Mutations in a minibinder against an imm11 family protein

Target, a bacterial imm11 family protein: MIQILQVDASGRVPCPEVSNPTRSKLLGLKTMGGISLAGKFPELTLVAQDGHEAPPGLVDYFKVGLLHVVSERLKAVFSSHNAELEYFPAVVIYDGSTTEARYFIANPLKRIKAVDFGKSDIELDGELGDALWVKRLVLDESCFSGVGLAVIDEVQRIGVQPEIALAVELAGCRGCTFVSPATVRYGYR

Starting binder: MIEFEFEEKFEEYFPEFVRQVKAFLDEMQEEGASVEELKSVYRAGMRQLKRGYRALMNGEPFDQ

Modelled complex:
């Protein structure tokens, strides 16, 4: 079953917060389209702080607005599998110092429409194709044939093949969780 | 230069974000971004606005 990549907001692992200046927020919009940004993405400096009601420290995955920030360890796992992302070095400052671990902004290169509308309870915006609300999300998993990782266009979430999700967990990566599409619910009523 | 339209309700409820996205799209055009890149960013910005507006009207937190 295709898994949904999410930030681990359980409060049991670090969930760092990063200063989200306007520039970084707007740059995140470029990472939603499945379009290569090679040679035209700036090197960002990110100032990370401990998250509210979470352990102190950093993790292998966190977000700055729409930007996906991954550690070198997580990048290595994705790169050794069929997960098509670009990576742009980012400088992360934590506790006043550049981190020992290297970090990258990850840009997914695949964007697919993958919702099974016959089995889902969802309403799309007719112009944008983005969900106005989701009560039940079921994916047509045949849409992921030959695709290890992609932005799911209708819901703006990253779908991942289960073997890649397992590899991330076996590598001991923290800060992300992989959940069933059935847990994705928003905007209804 | 391509002009991107934003609905009046988004300008009313999210004026700062609309202004920022407009300026960002203008900057991208001046730097030579392709039409495909511009449309992708516009669509992403519009998706954020529509989700935020719906959450606001329903009294729900926006967590996208």
């Amino acid at each position: 079953m295709i898994q949904i990549l999410q930030v681990d907001a359980s409060g049991r692992v670090p969930c760092p917060e990063v200063s989200n200046p306007t520039r970084s927020k707007l740059l995140g919009l470029k990472t939603m389209g499945g379009i290569s940004l090679a040679g035209k993405f700036p090197e960002l400096t990110l100032v990370a702080q401990d998250g509210h009601e979470a352990p102190p420290g950093l993790v292998d995955y966190f977000k700055v607005g729409l930007l996906h920030v991954v550690s070198e360890r997580l990048k290595a796992v994705f790169s050794s599998h069929n997960a098509e992302l670009e990576y742009f070095p980012a400088v992360v400052i934590y506790d006043g110092s550049t981190t020992e671990a290297r970090y990258f902004i990850a840009n997914p290169l695949k964007r697919i429409k993958a919702v099974d509308f016959g089995k889902s309870d969802i309403e799309l915006d007719g112009e944008l194709g983005d969900a106005l609300w989701v009560k039940r999300l079921v994916l047509d998993e045949s849409c992921f044939s030959g695709v290890g990782l992609a932005v799911i266009d209708e819901v703006q979430r990253i779908g991942v093949q289960p073997e890649i999700a397992l590899a991330v967990e076996l590598a001991g990566c923290r800060g992300c969780t992989f959940v069933s599409p059935a847990t994705v619910r928003y905007g209804y009523r | 230069m391509i002009e991107f339209e934003f609905e009046e309700k988004f300008e009313e409820y999210f004026p700062e974000f609309v202004r920022q996205v407009k300026a960002f799209l203008d900057e991208m055009q001046e730097e030579g971004a392709s039409v495909e890149e511009l449309k992708s960013v516009y669509r992403a910005g519009m998706r954020q606005l529509k989700r935020g507006y719906r959450a606001l009207m329903n009294g729900e937190p926006f967590d996208q």

Every structure and every effect on binding reported here was computed, not measured.

1. A44S with R51K was expected to weaken the complex greatly. In the binder's third helix, A44 had rested against target L29 and M32, while R51 had formed a salt bridge with target D130. The candidate could not be placed reliably, so its new contacts were unknown, and the starting design remained the incumbent.

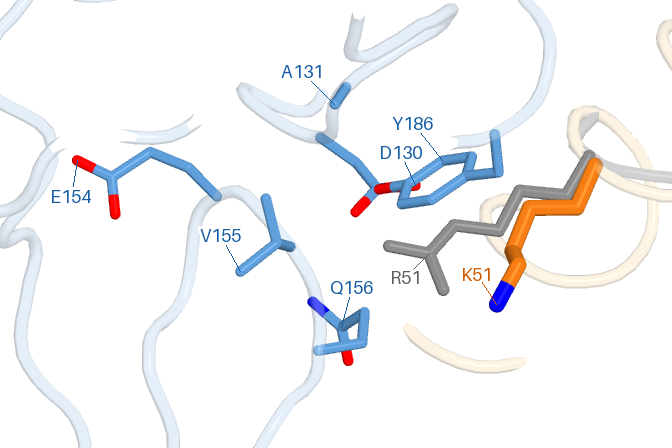
R51K overlaid on the earlier pose, with the old side chain in gray, the new one in orange, and target residues including D130, V155, Q156 and Y186 in blue. Only one of the repeated predictions is pictured each time, with dashes for its possible hydrogen bonds; some don't hold up in repeat predictions, and the text doesn't count them.

2. After E37W and R54I, the modelled interface was much less stable. Binder E37 had paired with target K40, and binder R54 had lain against target L132 and W133, hydrogen bonding to the L132 backbone. No dependable pose emerged. Neither hydrophobic replacement could have reproduced those polar interactions, although their separate costs were unresolved.

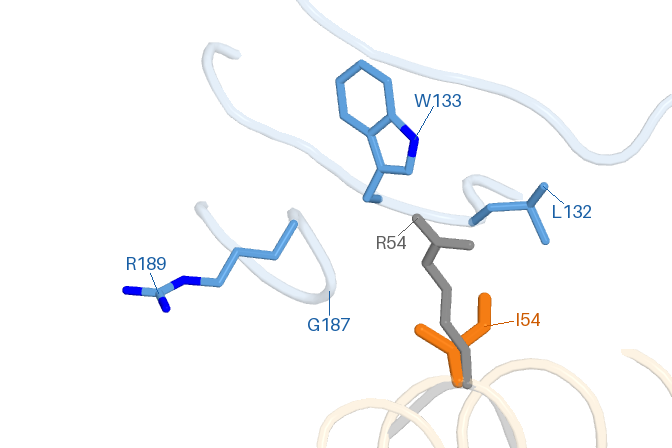
R54I overlaid on the earlier pose, with target L132 and W133.

3. For the binder carrying F24Y and K50R, predicted association was strongly disfavored relative to the incumbent. Binder F24 had packed against target L26, L27 and K30, and binder K50 had formed salt bridges with target D125 and E127. Although both mutations were conservative, the candidate's position on the target became uncertain.

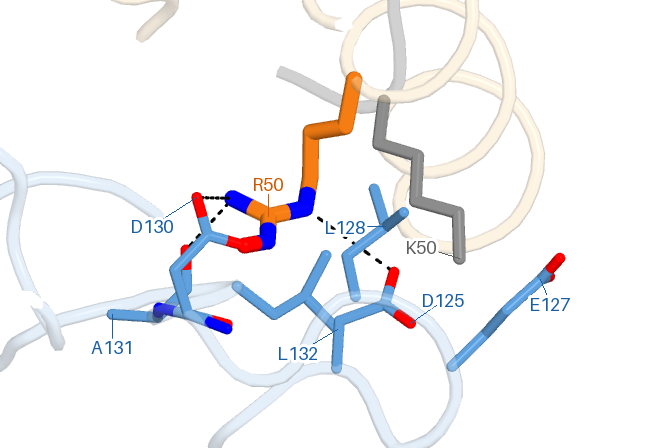
K50R with target D125, E127 and L128.

4. E36F was expected to give a far weaker complex. E36, in the binder's third helix, had leaned on target I35. A phenyl ring might have suited that hydrophobic neighbor, but no trustworthy pose resulted, and the old contact did not explain the loss.

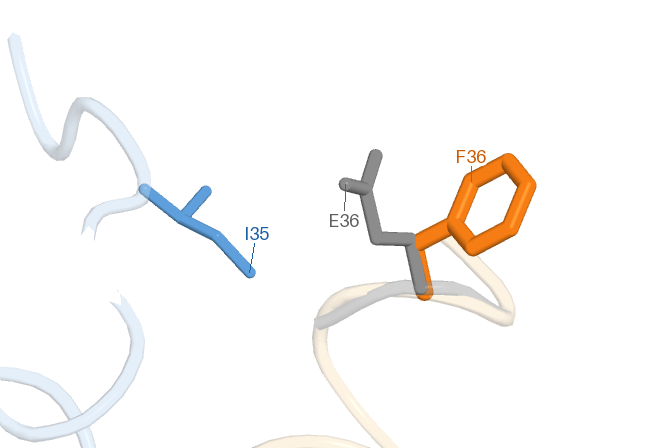
E36F superposed on the earlier pose, beside target I35.

5. With F24Y alone, the interface was predicted to be much less stable. This second-helix mutation was therefore enough to unsettle the pose without K50R. The added hydroxyl may have been hard to accommodate among target L26, L27 and the aliphatic stretch of K30.

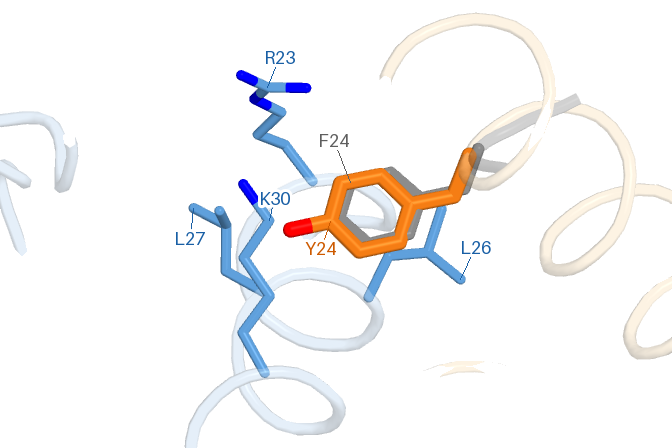
F24Y superposed on the earlier pose, among target R23, L26, L27 and K30.

6. For R51K alone, computed association fell far below the incumbent's. Besides pairing with target D130, the arginine had hydrogen bonded to target Y186 and the V155 backbone and lain against Q156. The lysine held no lasting contact, the pose shifted, and binder A44 lost target M32. Positive charge alone apparently could not replace the branched guanidinium group.

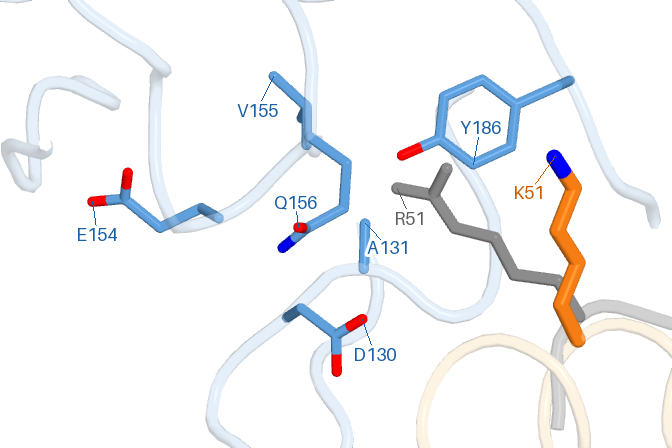
R51K with target D130, V155, Q156 and Y186.

7. Q20L was expected to weaken the complex severely. In the binder's second helix, Q20 had sat against target T22 and L26. Leucine left the binding mode unresolved. A polar side-chain tip may have mattered here, but the contacts gave no clear reason.

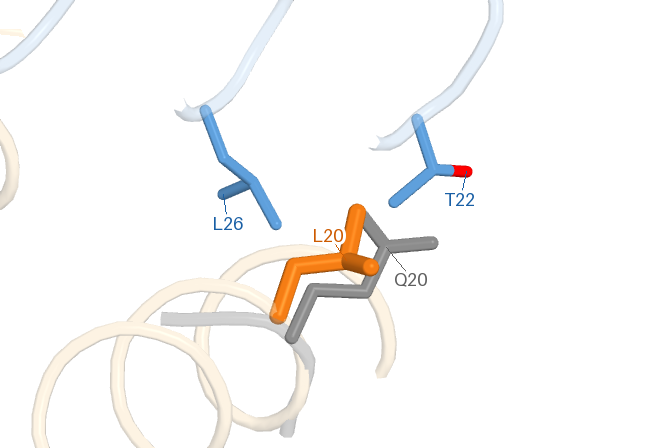
Q20L overlaid on the earlier pose, with target T22 and L26.

8. After E36F and R51K together, the modelled interface was far less stable. Each had been damaging alone, the former beside target I35 and the latter beside target D130. Combined, they yielded no reliable pose and no sign of compensation.

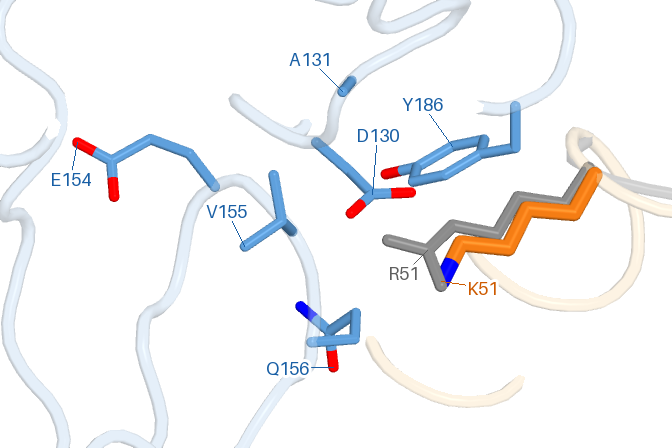
R51K set onto the earlier pose, near target D130, Q156 and Y186.

9. For the binder carrying E60G, predicted association was heavily disfavored. Binder loop residue E60 had only grazed target R189, and the glycine grazed target Y188 instead. Binder P61 gained packing against Y188, while binder F17 lost target K25. These small changes did not readily explain so large a drop, though glycine may have loosened the loop.

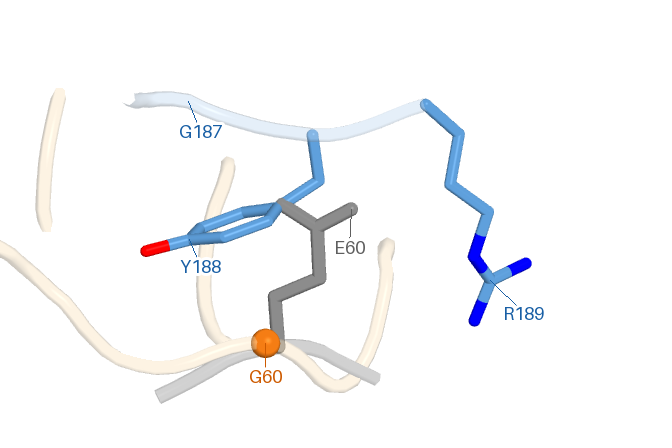
E60G with target G187, Y188 and R189.

10. F17H with R43N was expected to leave the complex much weaker. Binder F17 had touched target K25. Binder R43, though close to the like charge of target K113, had paired with target D153 and hydrogen bonded to the L128 backbone. A short, neutral asparagine probably could not do the same, but with an uncertain pose and paired mutations, the cause stayed open.

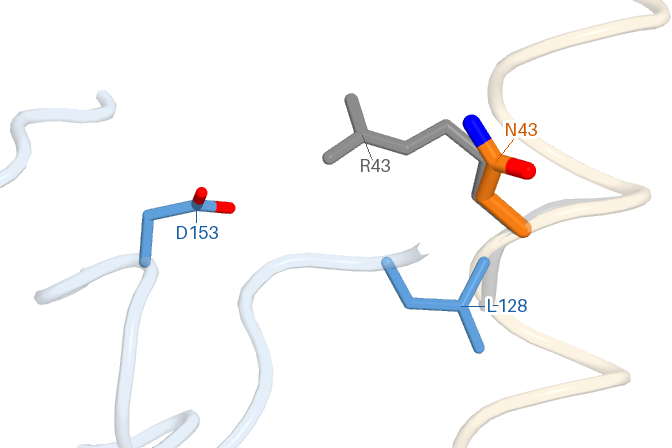
R43N set onto the earlier pose, with target L128 and D153.

11. After K50T, the interface was predicted to be far less stable. The binder's lysine had run along target L128 and met the acidic D125 and E127. The candidate had no well-defined placement, plausibly because threonine lacked both reach and charge and suited a helix less well.

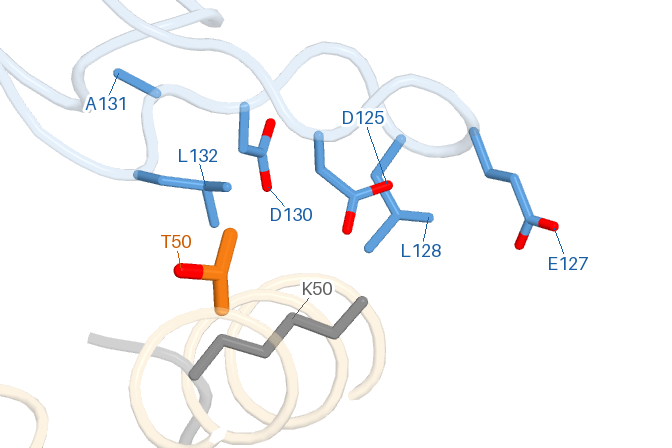
K50T with target D125, E127 and L128.

12. For F17M with Q20Y, computed association was strongly disfavored. The original binder residues had covered T22, K25 and L26 on a target helix, and their replacements could not be located with confidence. The result echoed Q20L, but F17M may have contributed. The starting design was still the incumbent.

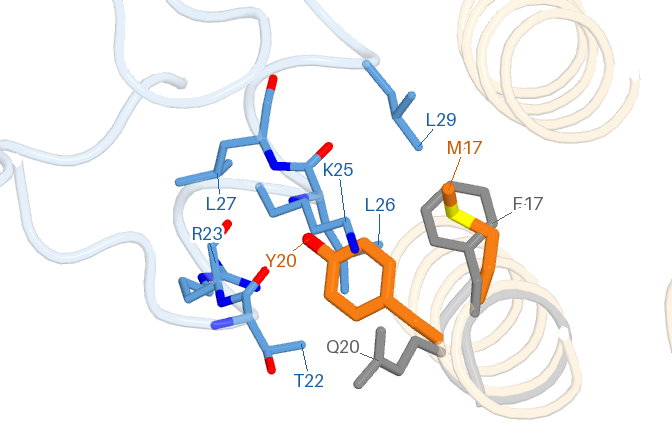
F17M and Q20Y overlaid on the earlier pose, with target T22, K25 and L26.

13. M46L with Q64F was expected to strengthen the complex. In the binder's third helix, M46 had contacted target L128, whereas L46 reached both E127 and L128. The binder's terminal residue went from brushing target L66 to brushing target K25. Binder R43 gained packing against L128, while binder R47 lost its salt bridge with target D153. A snugger fit around L128 was a plausible explanation, though neither mutation was tested alone. Both were carried forward in the new incumbent.

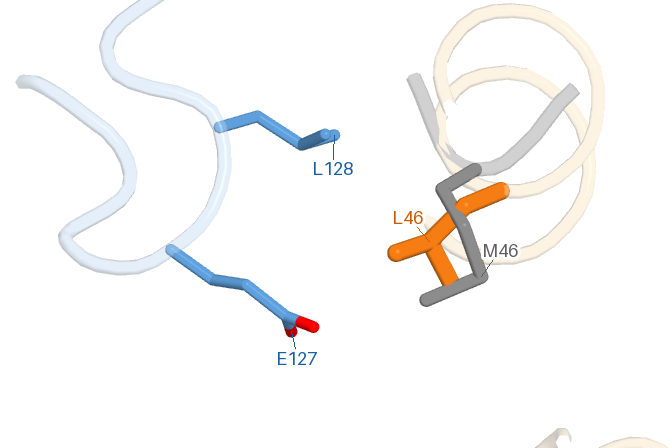
M46L with target E127 and L128.

14. After F17W, the modelled interface was about as stable as before. F17 had no persistent target contact in this incumbent, whereas tryptophan reached target K25 and L26. Binder F24 gained target R23, and the binder's F64 backbone hydrogen bonded to K25, but binder R54 lost its packing against target L132. The added contacts brought no clear benefit, so F17 was kept.

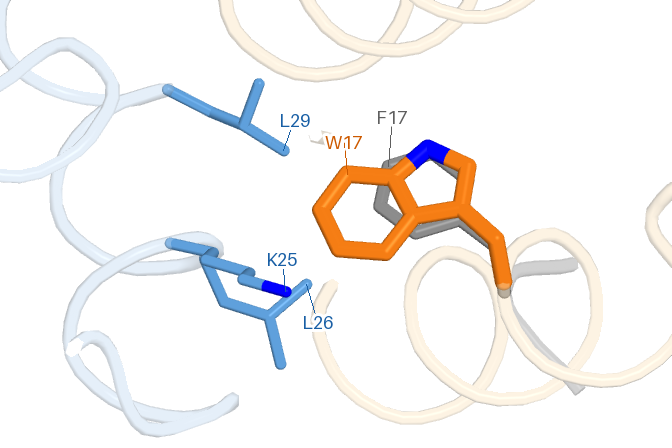
F17W with target K25, L26 and L29.

15. For the binder carrying F24M, predicted association was far less favorable than the incumbent's. Methionine retained target L26 and K30 but lost L27. Together with F24Y, this suggested that the site needed the bulk of a ring without a polar substituent.

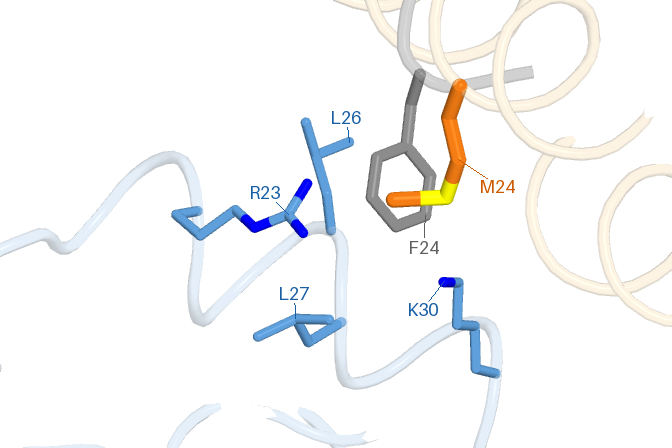
F24M with target L26, L27 and K30.

16. E27Q with F64Y was expected to weaken the complex greatly. Neutralizing E27, in the binder's second helix, removed its salt bridge with target R23, and binder Y64 lost the faint contact with target K25. The salt bridge seemed the likelier cause, but it was not isolated. The incumbent stood.

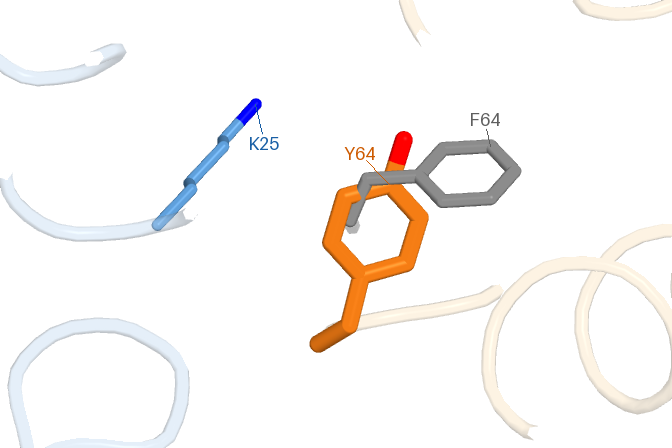
F64Y near target K25, with the old binder overlaid on the new pose.

17. After R54A, the interface was predicted to be more stable. Late in the binder's third helix, R54 had lain against target L132 and hydrogen bonded to its backbone. Alanine gave these up and packed against target Y188, perhaps because its small size let the ring approach the helix. This candidate became the incumbent.

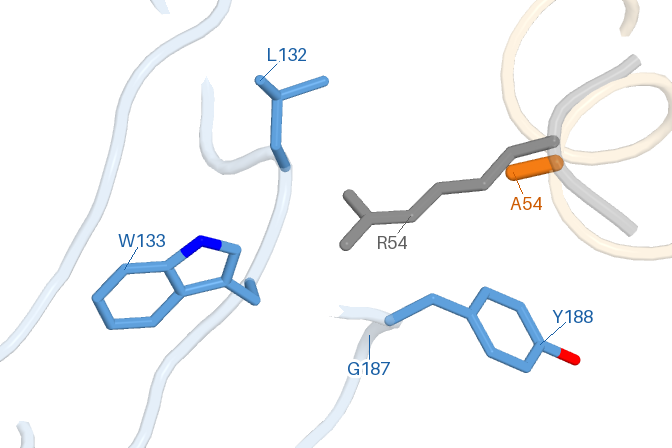
R54A with target L132, W133 and Y188.

The best design carried M46L, R54A and Q64F. It was predicted to bind far better than the start, with a confidently modelled interface.

Final binder: MIEFEFEEKFEEYFPEFVRQVKAFLDEMQEEGASVEELKSVYRAGLRQLKRGYAALMNGEPFDF

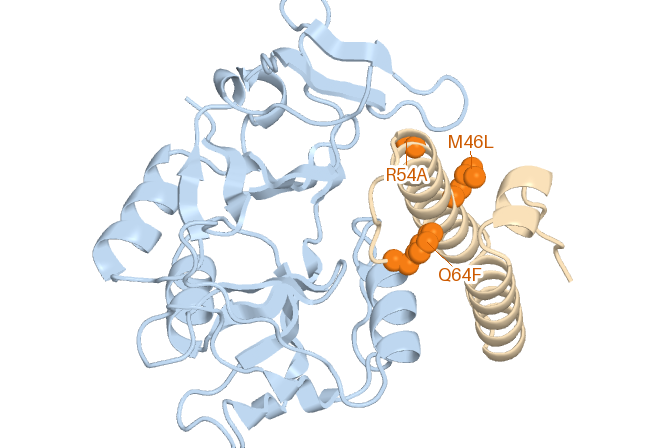
The whole final complex, with the target in pale blue, the binder in pale orange, and the M46L, R54A and Q64F side chains as orange spheres.

Taken together, the predictions favored close packing along the target helix from T22 to K30. Binder Q20 met T22 and L26, F24 lay against L26, L27 and K30, and M28, V41 and the small A44 extended that surface as far as target M32. Nearby, binder E36 and E37 rested on target I35, with E37 pairing with target K40.

Around target L128, they favored nonpolar contact bordered by positive charge: binder L46 and R43 against L128, R47 paired with target D130, and K50 reaching target D125 and E127. At binder position 54, alanine was preferred to arginine, joining binder N58 and E60 around target Y188.

The predictions argued against tyrosine or methionine at binder position 24, leucine at 20, phenylalanine at 36, threonine at 50 and glycine at 60. They also favored arginine over lysine at 51 in the starting design, although R51 was not among the final contacts. Extra aromatic bulk at 17 offered no clear predicted gain.